Side-chain swaps in a minibinder against a Sulfolobaceae aspartic protease

The target was a clan AA aspartic protease from the archaeal family Sulfolobaceae, and the binder was a 72-residue minibinder.

Target sequence: MRIKIMIGNIEDWFLVDTGFNGDLIVKTEIFDKIRTKPSDGGEVCVAKDLCFSALQKVVSIDILGRQILCRALWIPELEDNIVGEGALIKAGILLDYKNFTILDP

Starting binder sequence: NVPFVIPYGGEIHKFDFDKLSKDNKPSYLAFSAAVRRDIAAGRLRPPAYSADDIEILREFLDILEEELAAIQ

Predicted complex (target, then binder):
């Protein structure tokens, strides 16, 4: 499942992954355009024994018409846009797996 | 360039780092001081602002003030 997210004037598709507890993972192009300071984003593991170091920036996003504050991770090895459980909870977004749709509360 | 957007005080505040200037510096410093006062007083709290939201705000305000300090 993918949704469009606005980050400033940039709009891109994000994979919805509720197995990711954080807010966002972003592609290099998006991360570079965020003007806040990078800091240690910790480690993200995609499988047992397959973990990557991340950098983090604070950012604001528009998701389904809701403006929320987020931590955007950049993982150069993955080069992907992912929205996690942290951001979905902040935005109050419901997932309907029966219909493969996102319910806007 | 990705502006930072904060809902605060019933309004939406948009911060574009490329548009910071000598003319708008005092207004942004006043905004930062007001937000920090509200954080210290406990007026920004769940459910409107999570603990993580407060930390994100502090990080943003630190960066904003550094950028403003570089403007003469």

The site centred on the target's hydrophobic strand residues V58, V59 and L69, flanked by its R35–K37 loop and its basic residues R71 and K90. The binder met it mainly through its first strand and second helix. All structures and outcomes here were computed, and none was tested experimentally.

Each mutant was compared with the reference, meaning the best design up to that point. Protease residues are marked as the target's, and all others belong to the binder.

The first mutant, I63N, replaced a second-helix isoleucine that lay against target T36 and K37. Its predicted effect on binding was a large improvement, and it became the reference. N63 still touched target T36 and hydrogen-bonded to the backbone of target K37, suggesting that a compact amide suited this loop edge.

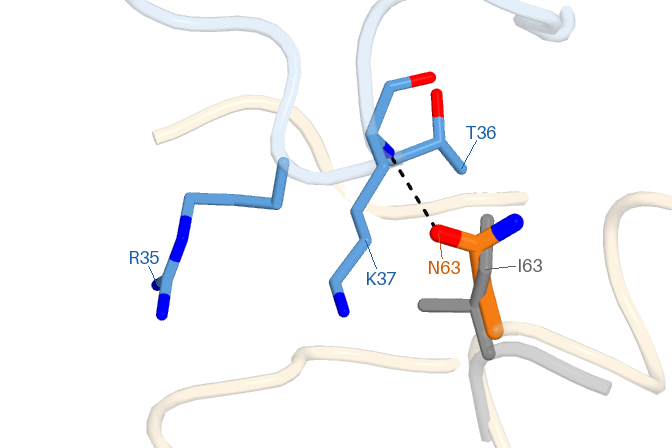
I63N near target R35, T36 and K37, with the old side chain gray, the new one orange and target residues blue. Each close-up shows one of several predicted models, with close polar atoms joined by dashes; the description keeps to bonds found in a majority of the models.

P3D+I12R+Y28T changed a first-strand proline that grazed target G8 and S60, plus second-strand and first-helix residues without steady contacts. This mutant was predicted to bind more favorably than the reference, and all three swaps were carried forward. R12 formed a salt bridge with target D62 and a hydrogen bond to the backbone of target G65. These plausibly helped, since D3 and T28 made little or no contact, but no swap was isolated.

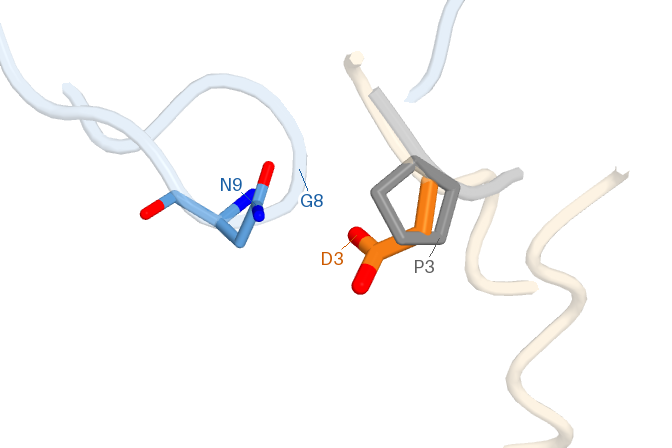
P3D beside target G8 and N9.

D3L+E59Y+N63E altered the peripheral D3, the helical E59 that touched target V58 and paired with target R71, and the hydrogen-bonding N63. The swaps were predicted to render the binder far less potent. Y59 and E63 both bonded to the backbone of target K37, but apparently did not make up for the lost salt bridge and amide.

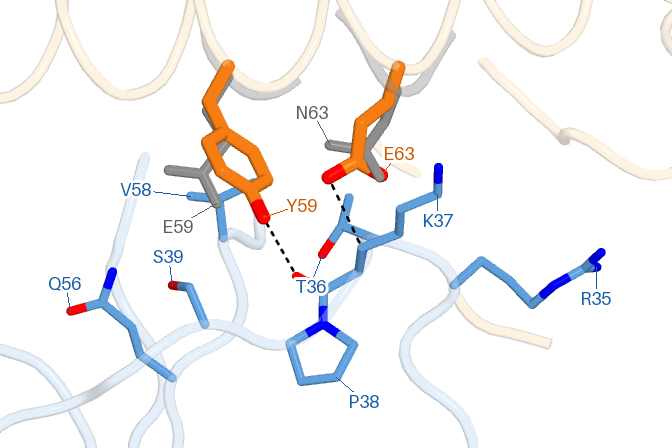
E59Y+N63E with target R35–S39, Q56 and V58.

N1W+D3N+N63Y replaced N1, which had a backbone hydrogen bond with target N9, together with D3 and N63. So edited, the binder was expected to bind much less strongly. Both new rings lay against target R35, Y63 hydrogen-bonded there instead of to target K37, and F4 left target L69. The added bulk may have displaced the binder.

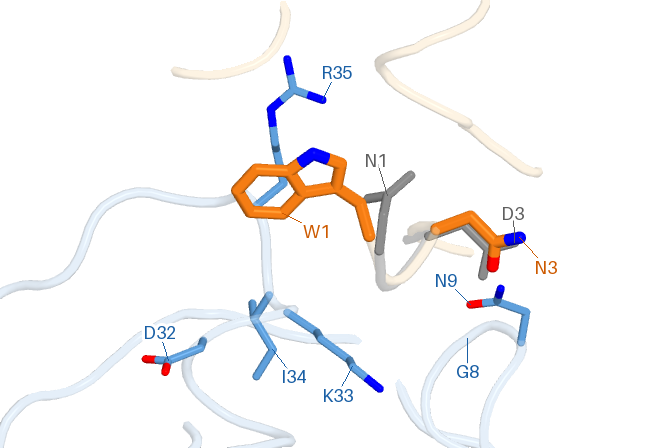
N1W+D3N with target G8, N9 and D32–R35.

D3Q+R12Y+D52Q changed D3, the R12 paired with target D62, and the helical D52, which bridged target R71 and K90 close to target D23. Following these swaps, the target was predicted to be bound worse. Y12 rested on target Q67, and Q52 hydrogen-bonded to target D23 and K90. Losing the salt bridges probably outweighed any relief of repulsion between the aspartates.

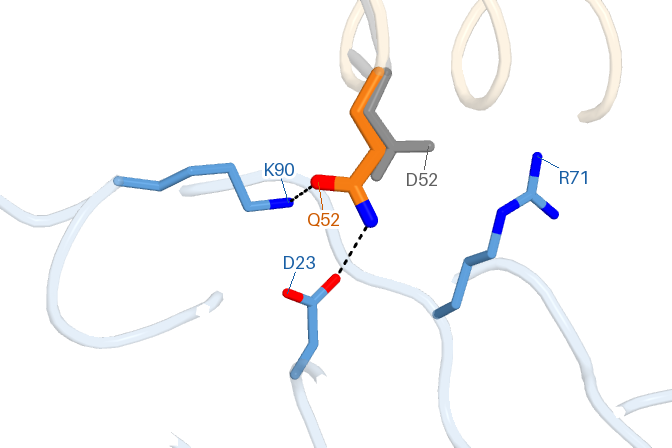
D52Q among target D23, R71 and K90.

F4M replaced the first-strand ring that covered target V58, V59, S60 and L69. Its computed effect was about neutral, and F4 was retained. M4 touched only target V59 and S60, yet a long, flexible hydrophobic side chain seemed an adequate substitute.

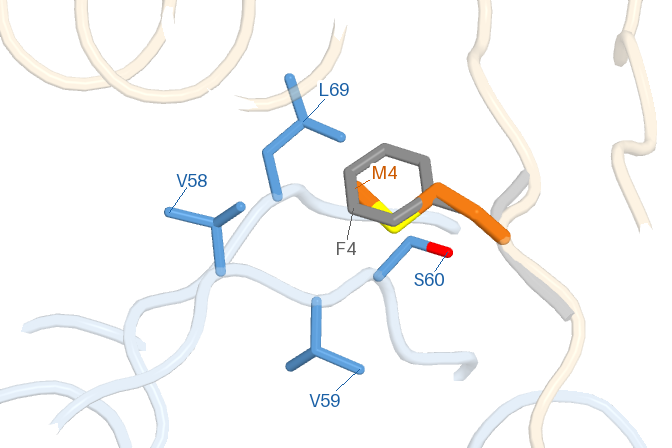
F4M against target V58, V59, S60 and L69.

E59D+E66A+E67R altered three helical glutamates: E59 paired with target R71, E66 paired with target K37, and E67 grazed target R35. The mutant was computed to bind less favorably than the reference. Both salt bridges disappeared, and R67 bonded to the backbone of target R35 while approaching its positive charge. Aspartate was probably too short to reach target R71.

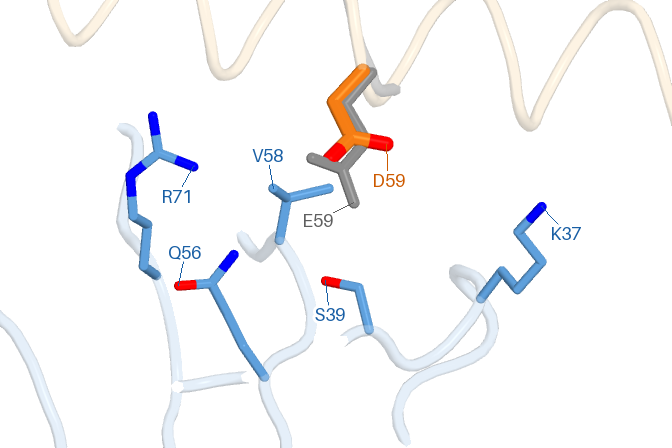
E59D with target K37, S39, Q56, V58 and R71.

V5E+R12K+F17L changed V5, which lay on target Q67, the salt-bridging R12, and the loop residue F17, which lay on target R35. The swaps were predicted to make the binder less potent. E5 kept the backbone bond to target S60 but left target Q67, and K12 did not pair with target D62. F4 moved from target V58–S60 to target R35, suggesting a shifted strand.

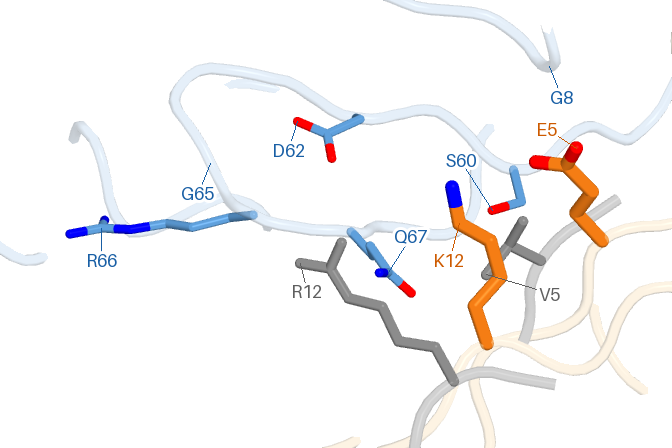
R12K+V5E with target G8, S60, D62 and G65–Q67.

R12E+D18G+D53A replaced the salt-bridge partners of target D62, R35 and K90, respectively. With these swaps, the binder was expected to bind less strongly. The new residues hardly reached the target. Lost charge pairing was the likely cause, although the three contributions could not be separated.

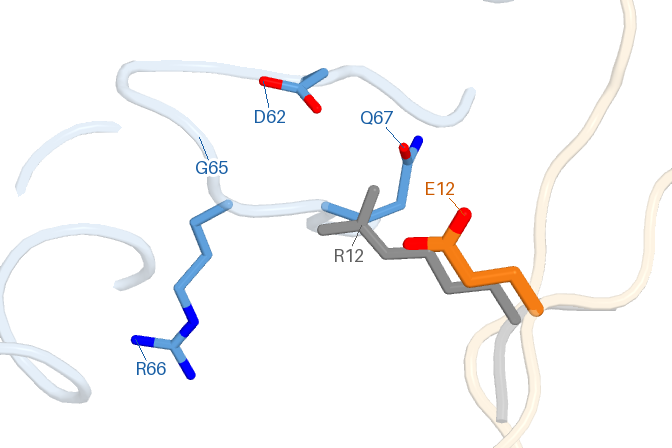
R12E near target D62, G65, R66 and Q67.

F4I+R12E+E55R changed F4 on the hydrophobic patch, R12 beside target D62, and a helical glutamate that grazed target R71. Afterwards, the target was predicted to be bound worse than by the reference. I4 touched only target T36 and V59, E12 made no salt bridge, and R55 sat near target R71. Poorer packing and mismatched charges may both have contributed.

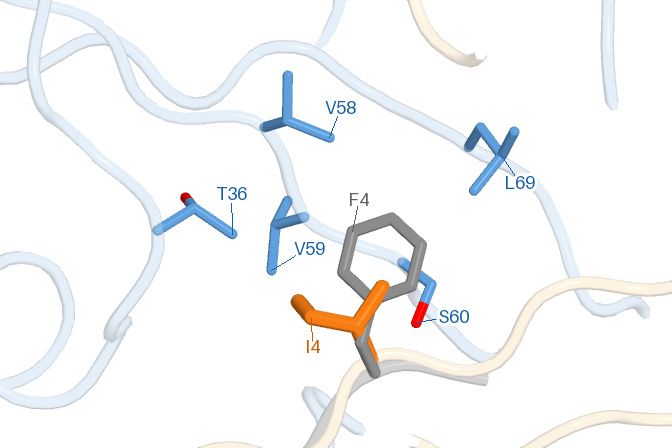
F4I with target T36, V58–S60 and L69.

E66Q removed the charge from the helical partner of target K37. The predicted effect was roughly neutral, and E66 stayed. Q66 hydrogen-bonded to the same lysine, suggesting that this position did not need a full charge.

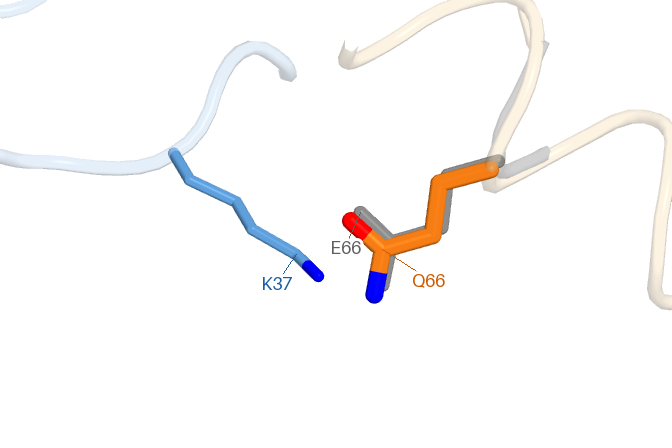
E66Q beside target K37.

D52L+E55L+E67K replaced the aspartate bridging target R71 and K90 and two glutamates that only brushed target R71 and R35. This mutant was predicted to bind far less favorably. L52 had no steady contact, L55 remained marginal, and K67 approached the like charge of target R35. Stripping acids from a helix facing basic residues probably explained the decline.

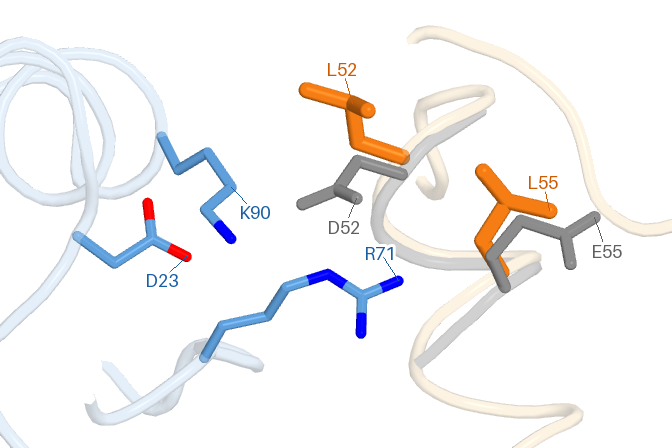
D52L+E55L with target D23, R71 and K90.

D3P+K22I+I56L changed D3, a loop lysine without steady contacts, and the helical I56, seated on target V58 and L69–R71. The swaps were computed to leave the binder less potent. L56 kept the same neighbours and P3 touched target G8, but D53 and E59 lost their salt bridges to target K90 and R71. Leucine's different branching may have nudged the helix, though it was not tested alone.

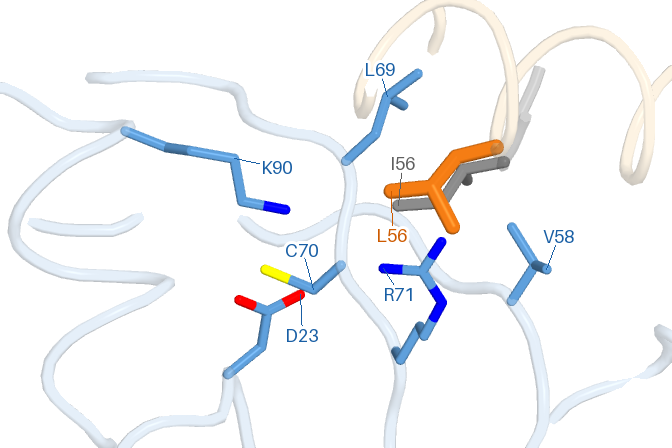
I56L among target D23, V58, L69–R71 and K90.

D3K+F4V+N63I altered D3 near target N9, F4 on the hydrophobic patch, and N63 at target K37. Thus edited, the binder was expected to bind far less strongly. It could not be placed reliably on the target, so no contacts explained the result, although the decline agreed with the earlier preference for asparagine over isoleucine at position 63.

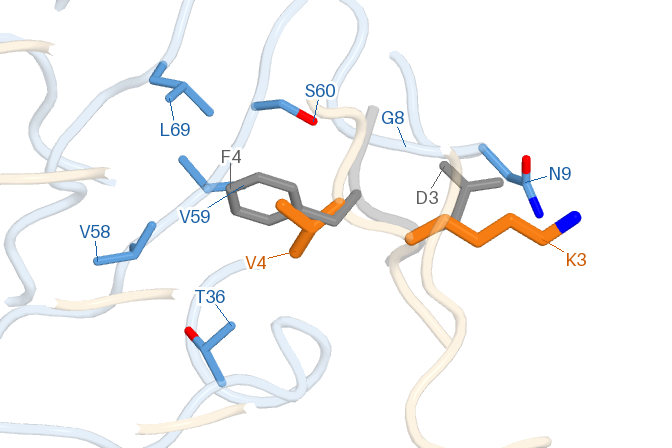
F4V+D3K with target G8, N9, T36, V58–S60 and L69.

N1R+R12H+E59I replaced the partners of target N9, D62 and R71, respectively. Following these swaps, the target was predicted to be bound less well. R1 kept its backbone bond but came near the positive target R35. H12 and I59 rested on target Q67 and V58 without salt bridges, again pointing to a poorer charge match.

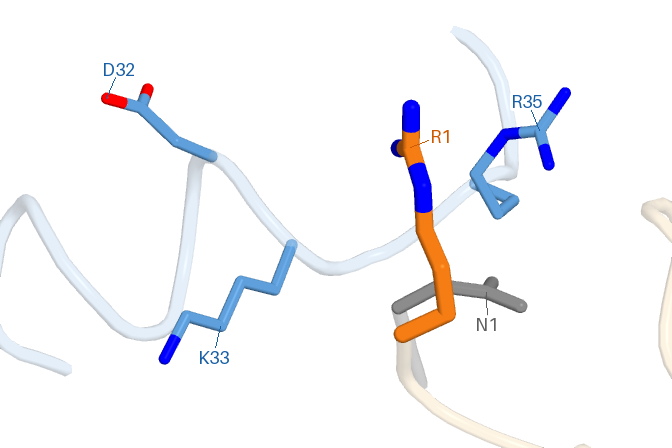
N1R near target D32, K33 and R35.

D3P+F4I+R12I changed three strand residues: the lightly engaged D3, F4 on the hydrophobic patch, and R12 at target D62. The computed effect was a reduction in binding. I4 touched only target V59, I12 had no steady partner, and D53 and E59 lost their salt bridges. Changes in the strands may therefore have disturbed the helix as well.

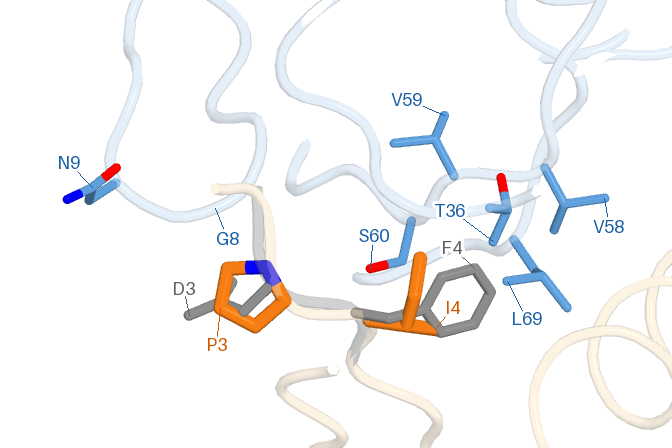
F4I+D3P with target G8, N9, T36, V58–S60 and L69.

V2S+K14E+L57I replaced V2, which touched target I7, I10, K33 and I34, along with the uninvolved second-strand K14 and the helical L57, which grazed target L69. The mutant was predicted to bind more favorably and became the reference. S2 made a backbone hydrogen bond with target N9 in place of the one V2 had made with target K33. I57 settled on target L69 and D3 paired with target R35, while R12 and D53 lost their bonds to target G65 and K90. A rearranged amino terminus, closer packing or added negative charge could each have helped.

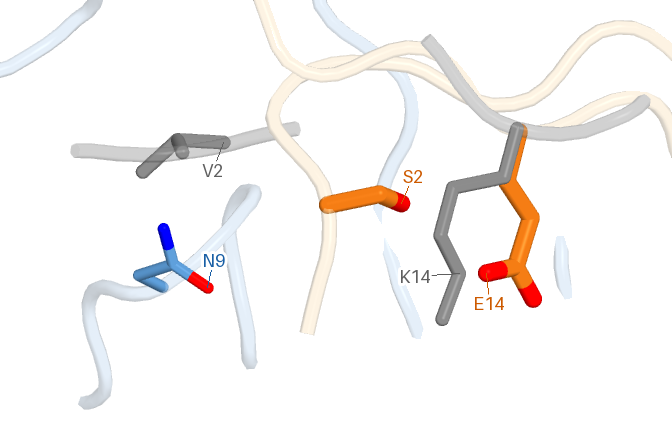
V2S+K14E with target N9, the old binder laid onto the new pose.

F4V+E55Q+I57W changed F4, now on target V58, V59 and L69, along with E55 near target R71 and I57 on target L69. The swaps were predicted to render the binder far less potent. V4 scarcely reached the target, W57 stayed on target L69, and D52 lost its salt bridge to target K90. Shrinking one hydrophobic residue while enlarging another may have unseated the binder.

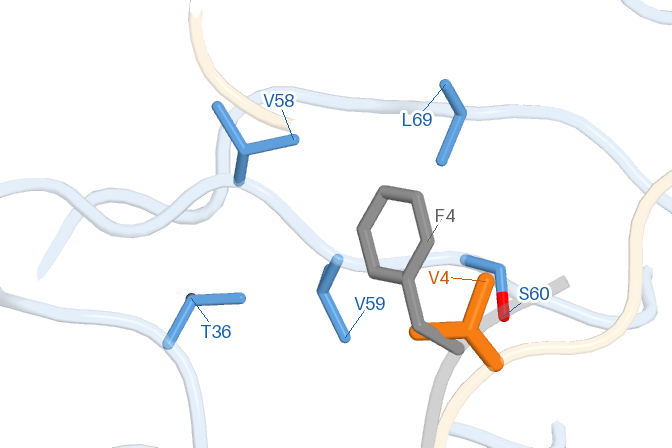
F4V with target T36, V58–S60 and L69.

D3P+F4V+P47S replaced D3, now paired with target R35, F4 on the hydrophobic patch, and a loop proline without steady contacts. With these swaps, the binder was expected to bind less strongly. P3 touched target G8, V4 made only glancing contacts, and S2 turned to the backbone of target R35. The lost salt bridge and thinner packing were the likely causes.

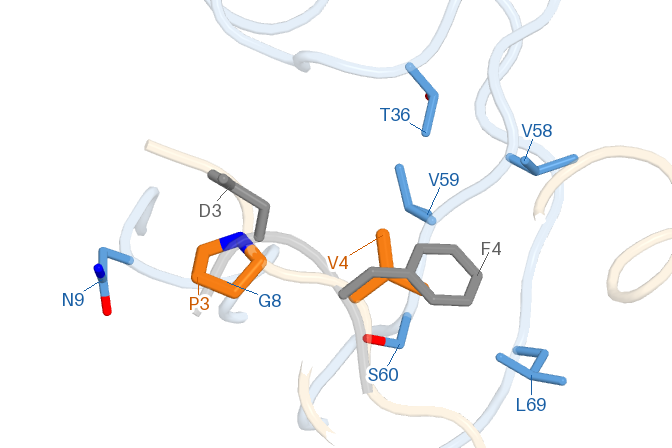
F4V+D3P with target G8, N9, T36, V58–S60 and L69.

The best design overall was V2S+P3D+I12R+K14E+Y28T+L57I+I63N relative to the start. It was predicted to bind far better than the starting binder, through a confidently modelled interface.

Final binder sequence: NSDFVIPYGGERHEFDFDKLSKDNKPSTLAFSAAVRRDIAAGRLRPPAYSADDIEIIREFLDNLEEELAAIQ

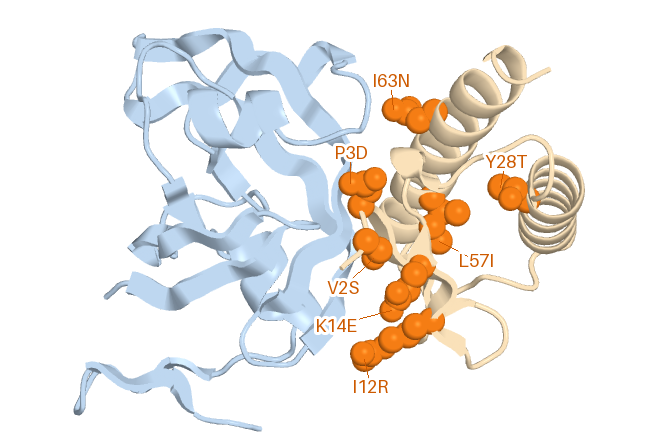
The final complex, with the target pale blue, the binder pale orange and side chains that differ from the start as orange spheres.

Against this target, the predictions favored a hydrophobic centre with an acidic rim. F4, I56 and I57 covered the patch around target V58 and L69, with methionine tolerated at position 4, while V5 held the strand against target S60 and Q67. D52 and E59 paired with target R71, D52 also with target K90, and D3 and D18 with target R35, on which F17 rested. The clearest single preference was for asparagine at position 63, bonded to the backbone of target K37. Position 66 accepted glutamate or glutamine. Arginine at position 12 was favored less certainly, since it was never varied alone and was not among the final design's main contacts.

The predictions disfavored mutants with valine or isoleucine at position 4, glutamate, tyrosine or isoleucine at 63, neutral residues at 52 or 59, a shorter acid at 59, or positive charges near target R35 and R71. Most of these cautions came from combined swaps, so they applied more firmly to the overall pattern than to any one residue.